Side-chain replacements in a minibinder against a MarR family regulator

The target is a MarR family DNA-binding transcriptional regulator from Bacillales, or possibly one domain of it: MRTPRGSRIARNQRLQEGAKPMAKERLPKPIYEQLAYFRYQIRKFIRFSEEAARSKGLTPQYHQLMLSIMGFPGREHATPKELAERLQITPNSCIELIQRCEELDLVQRFPNPNDRRSIFIRLTDAAKEILEELSEIHMEELKRAGLLEFKDYSHLDSNEA

The starting binder has 63 residues: SKEEEKRRKIKALYSELMSAFNKIAAILLSPELHTPDGERRIDEYLDEAERLFIAIVRVANSS

Folding the sequences together gives this model.
């Protein structure tokens, strides 16, 4: 049976289409194509992001730690306790993550001037450069994939299939 | 006129659609991207975008 509601040129075809429910079948095919394409591009972007981090010697967890330090509210350093809370992991897991990042020269410890028993964790200059590069690559890929630009569909009507 | 009201409704729905996409973009640029919660939120905003597209088409086809 003919699927399209037809173009304007087919408007006089009051077909038997009145027998079909007016449910979601009326979405124009180009809209379905755009939705499917967008979901596909998001899946590709997620994979791109993981691969980009790994190309710099990072796992997603290392990347999360670095961004949580750099993006910590009001400063560019934090205690292990604060980072464990932000990352929603156990204190022991956070200490192990910090150790691994320290072994890779991604973070460094320095004394808390207000409490000698605690330390602050900050990014090394090398880690800041890596994070900046990752941010630029992510921004470029987001633009290249068209995830920030959308067509204006306000001119579509139901007879375009 | 009815045509002007229809265009205002579509513009409002399109604004909500752009807001949903902006929220997706924010997650894509954050470390939450690599978490189940971040992926779940992306899926929720995509579902919202689909509903908004349907609404736009329905308003565009209304008489």
């Amino acid at each position: 049976m003919r699927t399209p509601r037809g173009s304007r040129i087919a408007r006089n075809q009051r077909l038997q289409e009145g027998a079909k429910p007016m449910a979601k079948e009326r979405l124009p095919k180009p809209i379905y194509e755009q939705l499917a394409y967008f979901r596909y591009q998001i899946r590709k972007f997620i994979r791109f992001s993981e691969e980009a981090a790994r190309s710099k010697g990072l796992t997603p967890q290392y990347h999360q730690l670095m961004l949580s330090i750099m993006g910590f509210p009001g400063r560019e350093h934090a205690t292990p306790k604060e980072l464990a809370e932000r990352l929603q992991i156990t204190p022991n897991s956070c200490i192990e993550l910090i150790q691994r990042c320290e072994e890779l020269d991604l973070v460094q410890r320095f004394p808390n001037p207000n409490d000698r028993r605690s330390i602050f964790i900050r990014l090394t200059d090398a880690a800041k450069e890596i994070l900046e590069e990752l941010s630029e690559i992510h921004m470029e890929e987001l633009k290249r994939a068209g995830l920030l630009e959308f067509k204006d569909y306000s001119h579509l009507d139901s007879n375009e299939a | 006129s009815k045509e002007e009201e229809k265009r205002r409704k579509i513009k409002a729905l399109y604004s909500e659609l752009m807001s949903a996409f902006n929220k997706i973009a924010a997650i894509l640029l954050s470390p939450e991207l690599h978490t189940p919660d971040g992926e779940r939120r992306i899926d929720e905003y995509l579902d919202e975008a689909e509903r908004l597209f349907i609404a736009i088409v329905r308003v565009a086809n209304s008489s």

The binder meets a largely helical site with two helices and their connecting loop. Its first helix lies against hydrophobic target residues including Phe38, Phe45, Leu142 and Phe150. The loop reaches target Ser49, Gln64 and Leu67, while the second helix covers target Leu27, Ile31 and Leu35 and pairs acidic side chains with target Arg39. All structures and binding effects here are computed, and none has been tested experimentally.

1. The first variant is Leu46Ala, in the second helix, where the leucine rests against target Arg39 and Ile42. Predicted affinity increases greatly, and this becomes the best design so far. The binder shifts, bringing Ala46 against target Phe38 and its own Leu17 and Phe21 into new contacts along target Leu148 to Phe150. The smaller side chain probably lets the helices settle into a better fit.

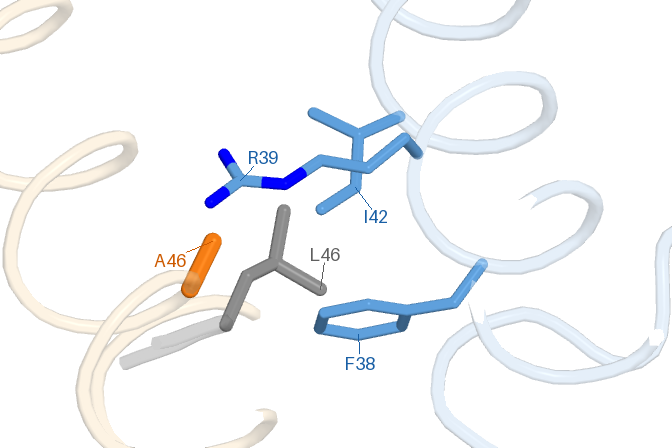
Leu46Ala, with the old side chain gray, the new one orange, and target Phe38, Arg39 and Ile42 blue. Each close-up shows one of several predicted models, with close polar atoms joined by dashes; the text goes by what most predictions agree on, which may be fewer bonds.

2. Leu17Val+Ile54Arg changes both helices: Leu17 contacts target Phe150, and Ile54 contacts target Leu27 and Leu35. The variant ranks far worse and is dropped. In a shifted pose, Val17 has no lasting contact and Arg54 only grazes target Tyr32. Lost hydrophobic packing is the likely cost, though either replacement could be responsible.

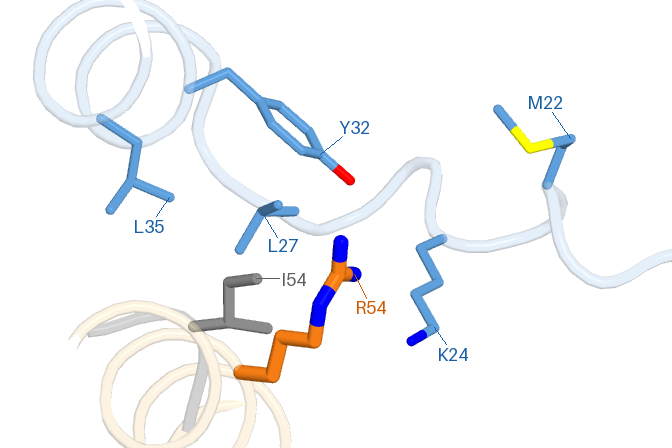
Ile54Arg with target Met22, Lys24, Leu27, Tyr32 and Leu35.

3. Arg7Asn+Leu28Val alters the first helix, where Arg7 touches target Asp157 and Leu28 touches target Phe45. Computed binding goes down sharply, so neither is kept. Val28 still reaches Phe45, but Asn7 makes no stable contact, and binder Ile56 leaves target Tyr153. A shorter, beta-branched valine may suit this helical position less well, although its effect is not isolated.

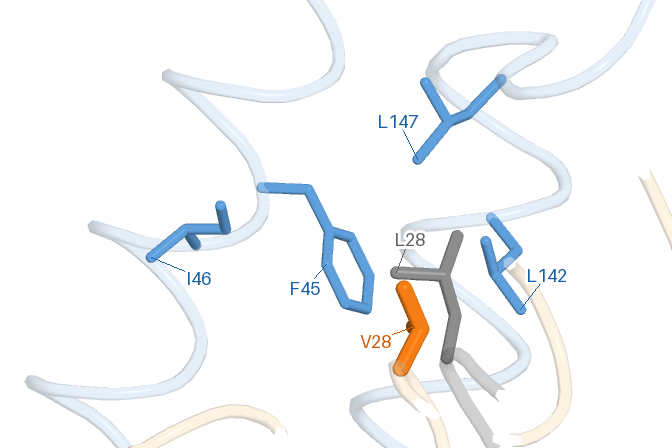
Leu28Val with target Phe45, Ile46, Leu142 and Leu147.

4. His34Arg replaces a loop histidine that hydrogen-bonds to target Ser49 and lies against target Glu50, Pro60 and Gln64. It is predicted to be strongly deleterious, and histidine stays. The complex cannot be modeled reliably, so there are no contacts to explain the result.

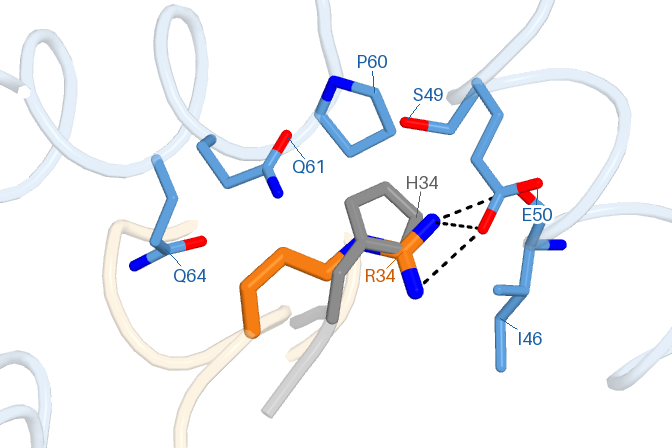
His34Arg with target Ser49, Glu50, Pro60 and Gln64.

5. In Leu29Ala+Asp43Asn, the first-helix leucine sits against target His138, Met139 and Leu142, and the second-helix aspartate forms a salt bridge with target Arg39. Predicted affinity decreases, and the pair is set aside. Both new side chains only brush those partners. The cost may come from burying less hydrophobic surface, losing the charge pair, or both.

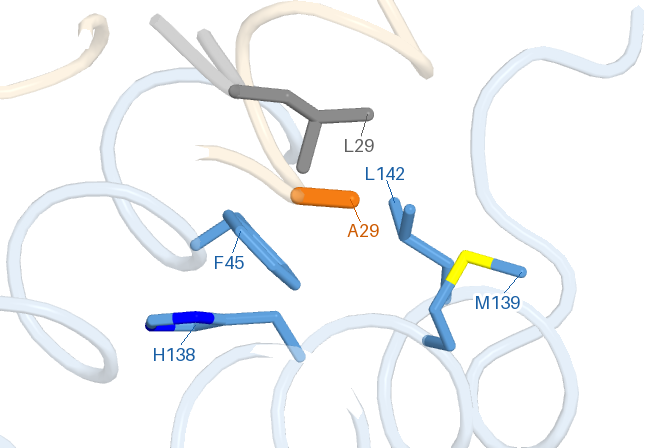
Leu29Ala with target Phe45, His138, Met139 and Leu142.

6. Phe21Arg+Pro31Asp replaces a first-helix phenylalanine touching target Phe38 and Leu148 to Phe150, and a loop proline touching target Gln64, Leu67 and Ser68. The variant ranks better, and both replacements join Leu46Ala. Arg21 keeps contact with target Leu148 and forms a salt bridge with target Glu149. Asp31 hydrogen-bonds to target Ser68, makes a backbone hydrogen bond with target Gln64 and pairs with target Arg86. Each new charge finds an opposite one, so either may contribute.

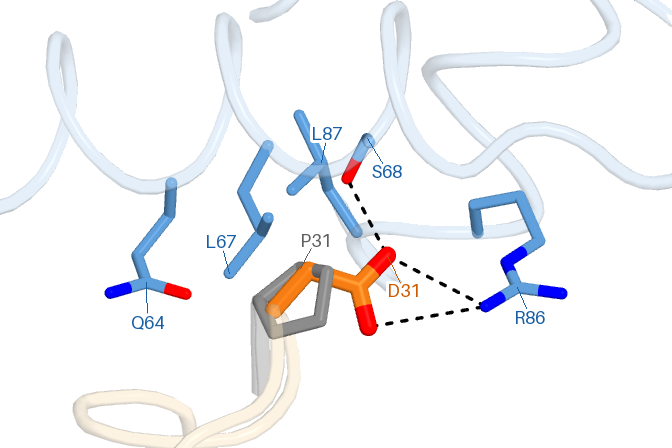
Pro31Asp with target Gln64, Leu67, Ser68 and Arg86.

7. Asp43Tyr puts an aromatic ring in place of the aspartate paired with target Arg39. The replacement is predicted to be neutral and is not adopted. Tyr43 leans on target Ile42 instead. That packing may offset the lost salt bridge, or the bridge may be worth little.

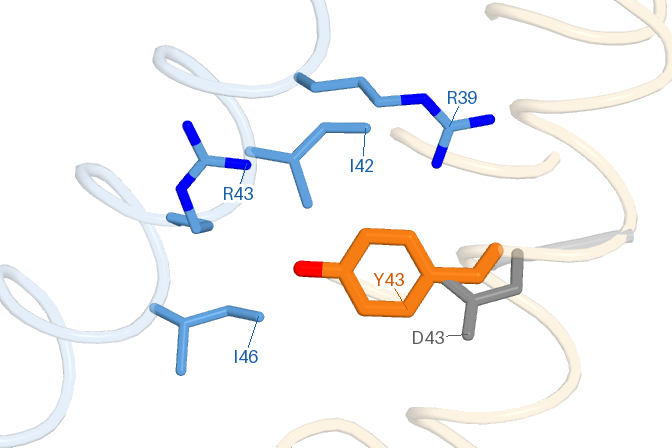
Asp43Tyr with target Arg39, Ile42, Arg43 and Ile46.

8. Arg7Thr shortens a first-helix residue that now only skims target Ser154. Computed binding is essentially unchanged, and arginine stays. Thr7 has no persistent partner, while binder His34 gains contact with target Ile46. Position 7 appears too peripheral to matter much in this design.

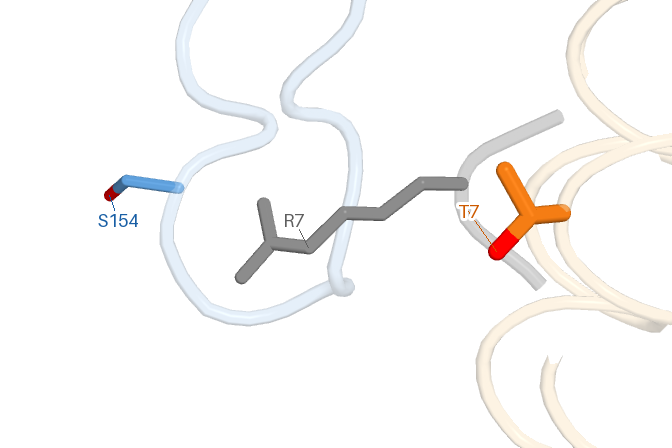
Arg7Thr with target Ser154.

9. Asp43Ser exchanges the aspartate that pairs with target Arg39 for a small, uncharged residue. It ranks level with the best design so far, which is retained. Ser43 scarcely reaches Arg39, and no new packing compensates. This suggests the bridge is dispensable, perhaps because binder Glu50 also pairs with that arginine.

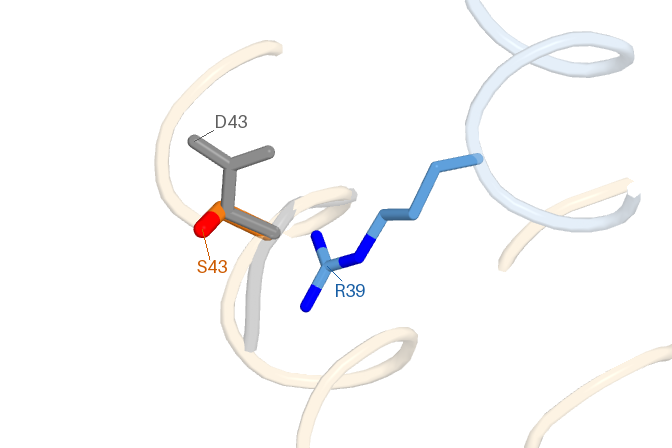
Asp43Ser with target Arg39.

10. Ile56Lys introduces a charge where the second helix rests on target Tyr153. Predicted affinity holds steady, and the replacement is not kept. Lys56 forms a salt bridge with target Asp152, and binder Arg21 gains a hydrogen bond to the backbone of target Leu148. The new contacts may merely balance the lost packing, since exposed charges already interact well with water.

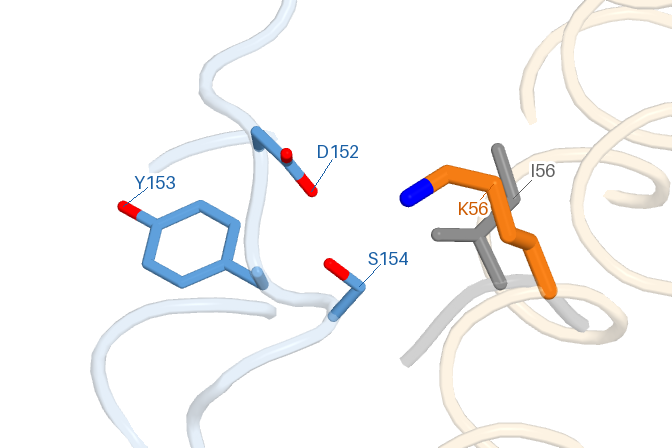
Ile56Lys with target Asp152, Tyr153 and Ser154.

11. Leu29His changes the leucine facing target His138, Met139 and Leu142. The variant ranks about the same, so leucine remains. His29 keeps those partners and adds target Ser135, while other contacts rearrange and binder His34 loses its hydrogen bond to target Ser49. Histidine seems large enough to cover this patch much as leucine does.

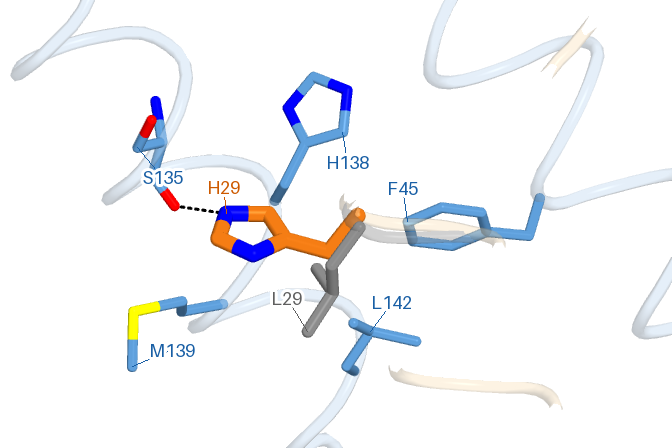
Leu29His with target Ser135, His138, Met139 and Leu142.

12. Ala60Met lengthens a residue near the end of the second helix that touches target Tyr153. The predicted effect is neutral, and alanine is retained. Met60 meets the same tyrosine, and binder Ile24 gains contact with target Phe38. There is apparently room for a longer side chain, but little for it to gain.

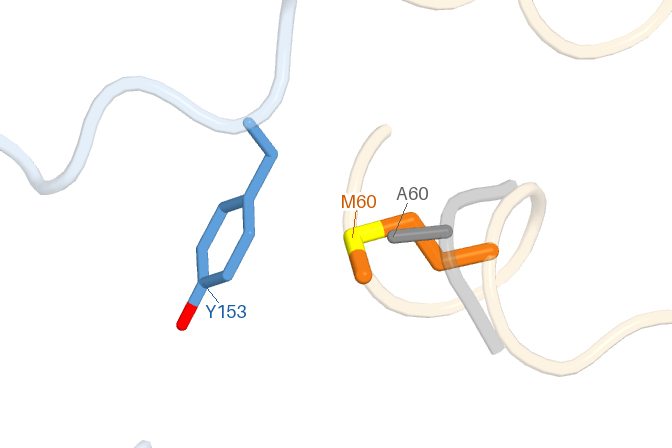
Ala60Met with target Tyr153.

13. Arg7Glu+Phe53Met reverses a charge in glancing contact with target Ser154 and replaces a second-helix ring lying among target Ile31, Gln34, Phe150 and Tyr153. Computed binding hardly moves, and neither is carried forward. Glu7 finds no regular partner, while Met53 contacts target Leu35, Phe38, Phe150 and Tyr153. Flexible methionine probably fills this hydrophobic area about as well as the ring.

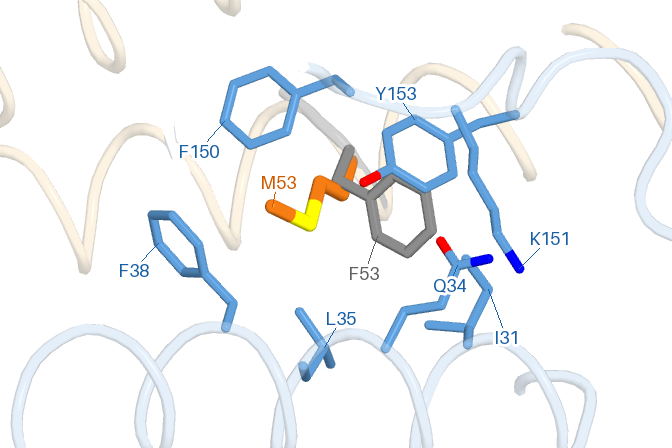
Phe53Met with target Ile31, Gln34, Leu35, Phe38, Phe150 and Tyr153.

14. Leu28Val+Glu50Asp shortens the leucine on target Phe45 and a second-helix glutamate that lies along target Leu35 and Phe38 while pairing with target Arg39. Predicted affinity decreases steeply, and the variant is discarded. Val28 still touches Phe45, and Asp50 keeps the salt bridge but no longer packs against Phe38 or Arg39. Binder Ala46 also loses Phe38. Side-chain reach may matter at either position; Leu28Val has now appeared in two large losses, but never alone.

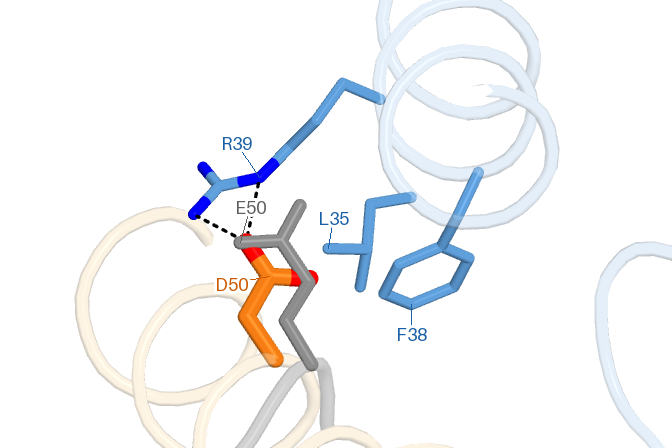
Glu50Asp with target Leu35, Phe38 and Arg39.

15. His34Arg is made on the best design so far, whose histidine hydrogen-bonds to target Ser49 and touches target Glu50, Pro60 and Gln64. Computed binding goes up, and the replacement is kept. Arg34 preserves the Ser49 bond and the Pro60 contact. Binder Leu28 gains target Ile46 and binder Thr35 gains target Leu87, although binder Glu3 approaches the like-charged target Asp157. The same replacement ranks far worse in variant 4, which lacks only Phe21Arg+Pro31Asp. Perhaps Asp31 holds the loop in a way that accommodates arginine, but a role for Arg21 cannot be excluded.

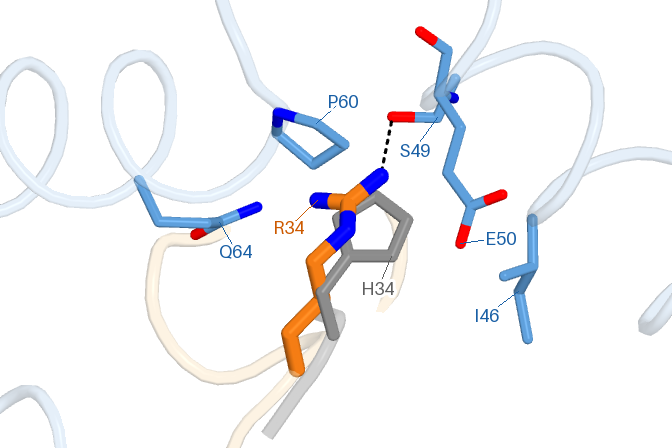
His34Arg with target Ile46, Ser49, Glu50, Pro60 and Gln64.

16. Ala46Val adds bulk to the alanine that contacts target Phe38. It is predicted to be deleterious, so alanine stays. Val46 touches target Arg39 as well as Phe38, but binder Asp43 loses its salt bridge and binder Ile42 parts from target Ile42. As with the original leucine, a larger side chain probably keeps the helix from seating closely.

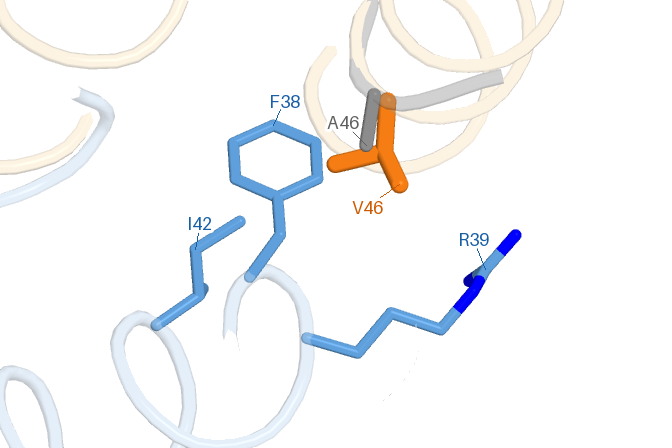
Ala46Val with target Phe38, Arg39 and Ile42.

17. Arg34Gln+Phe53Leu replaces the loop arginine at target Ser49 and Pro60, and the ring among target Ile31, Gln34, Leu35, Phe150 and Tyr153. The pair ranks worse and is left behind. Gln34 hydrogen-bonds to target Glu50 in place of Ser49, and Leu53 no longer reaches Leu35 or Phe150. Either the redirected bond or the thinner hydrophobic coverage could explain the decline.

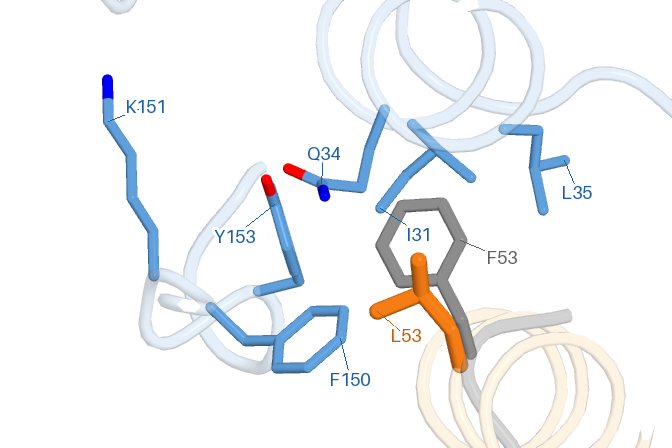
Phe53Leu with target Ile31, Gln34, Leu35, Phe150 and Tyr153.

18. Asp31Pro+Arg58Phe restores proline where aspartate bonds with target Ser68 and Arg86, and replaces a second-helix arginine resting on target Lys24. Computed binding goes down markedly, and neither is adopted. The pose moves, with Pro31 keeping only target Leu67 and Phe58 just grazing target Lys20. Losing the polar bonds may unsettle the loop, consistent with Asp31 supporting Arg34, but Arg58Phe could also contribute.

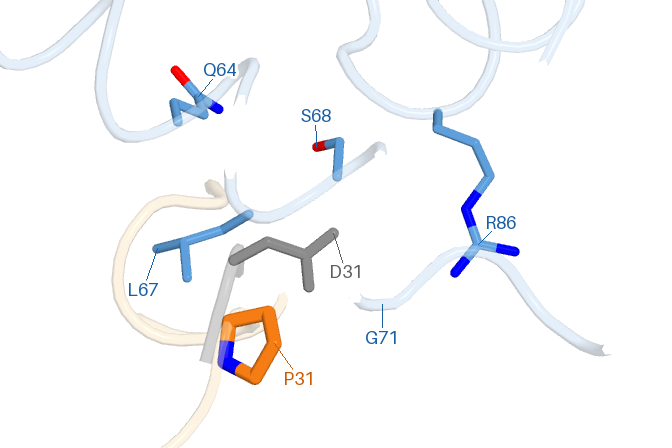
Asp31Pro with target Gln64, Leu67, Ser68 and Arg86.

19. Lys11Glu+Ala46Arg changes a first-helix lysine that lightly touches target Ser154 and the alanine on target Phe38. The variant ranks far worse and is not kept. No reliable binding arrangement emerges, so contacts cannot explain why. Arginine plausibly crowds position 46 and repels target Arg39, though its effect cannot be separated from that of Lys11Glu.

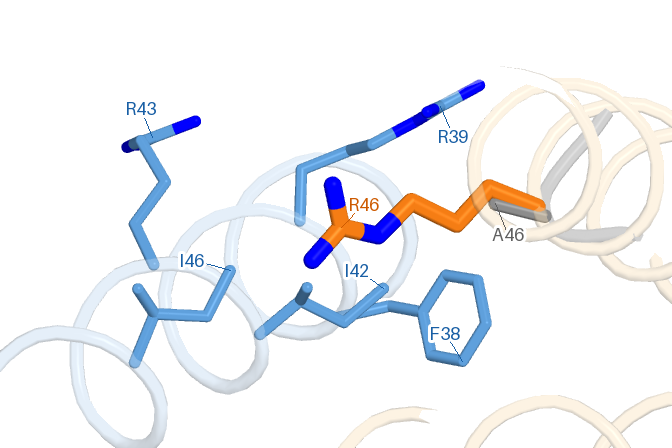
Ala46Arg laid onto the earlier design's pose, with target Phe38, Arg39, Ile42, Arg43 and Ile46.

The best design overall carries Phe21Arg+Pro31Asp+His34Arg+Leu46Ala, ranks far better than the start and has a confidently predicted interface: SKEEEKRRKIKALYSELMSARNKIAAILLSDELRTPDGERRIDEYADEAERLFIAIVRVANSS

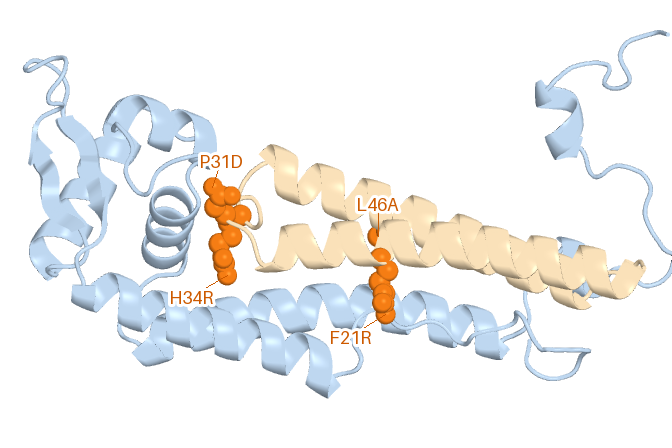
The final complex, with the target pale blue, the binder pale orange and side chains that differ from the start as orange spheres.

For this target, the predictions favor a small side chain at binder position 46, facing target Phe38, where alanine outranks both leucine and valine. Along the same helix, the best design keeps Glu50 paired with target Arg39 and hydrophobic residues at 53 and 54 over target Leu27, Ile31, Leu35 and Tyr153. Methionine appears acceptable at 53. On the first helix, leucines at 17, 28 and 29 cover target Phe150, Phe45 and the patch around Met139, with histidine tolerated at 29. Shortening these leucines, Glu50 or Phe53, or placing arginine at 54, looks unfavorable, although that evidence comes from paired replacements.

In the loop, the predictions favor Asp31 facing target Ser68 and Arg86, and Arg34 bonded to target Ser49. Arg34 is predicted to help when binder Asp31 and Arg21 are present, so they are best carried together. The single replacements tried at binder positions 7, 43, 56 and 60 offer no computed gain, even when they add contacts. What the models favor is a close fit at position 46, well-covered hydrophobic patches and a loop matched to its polar partners.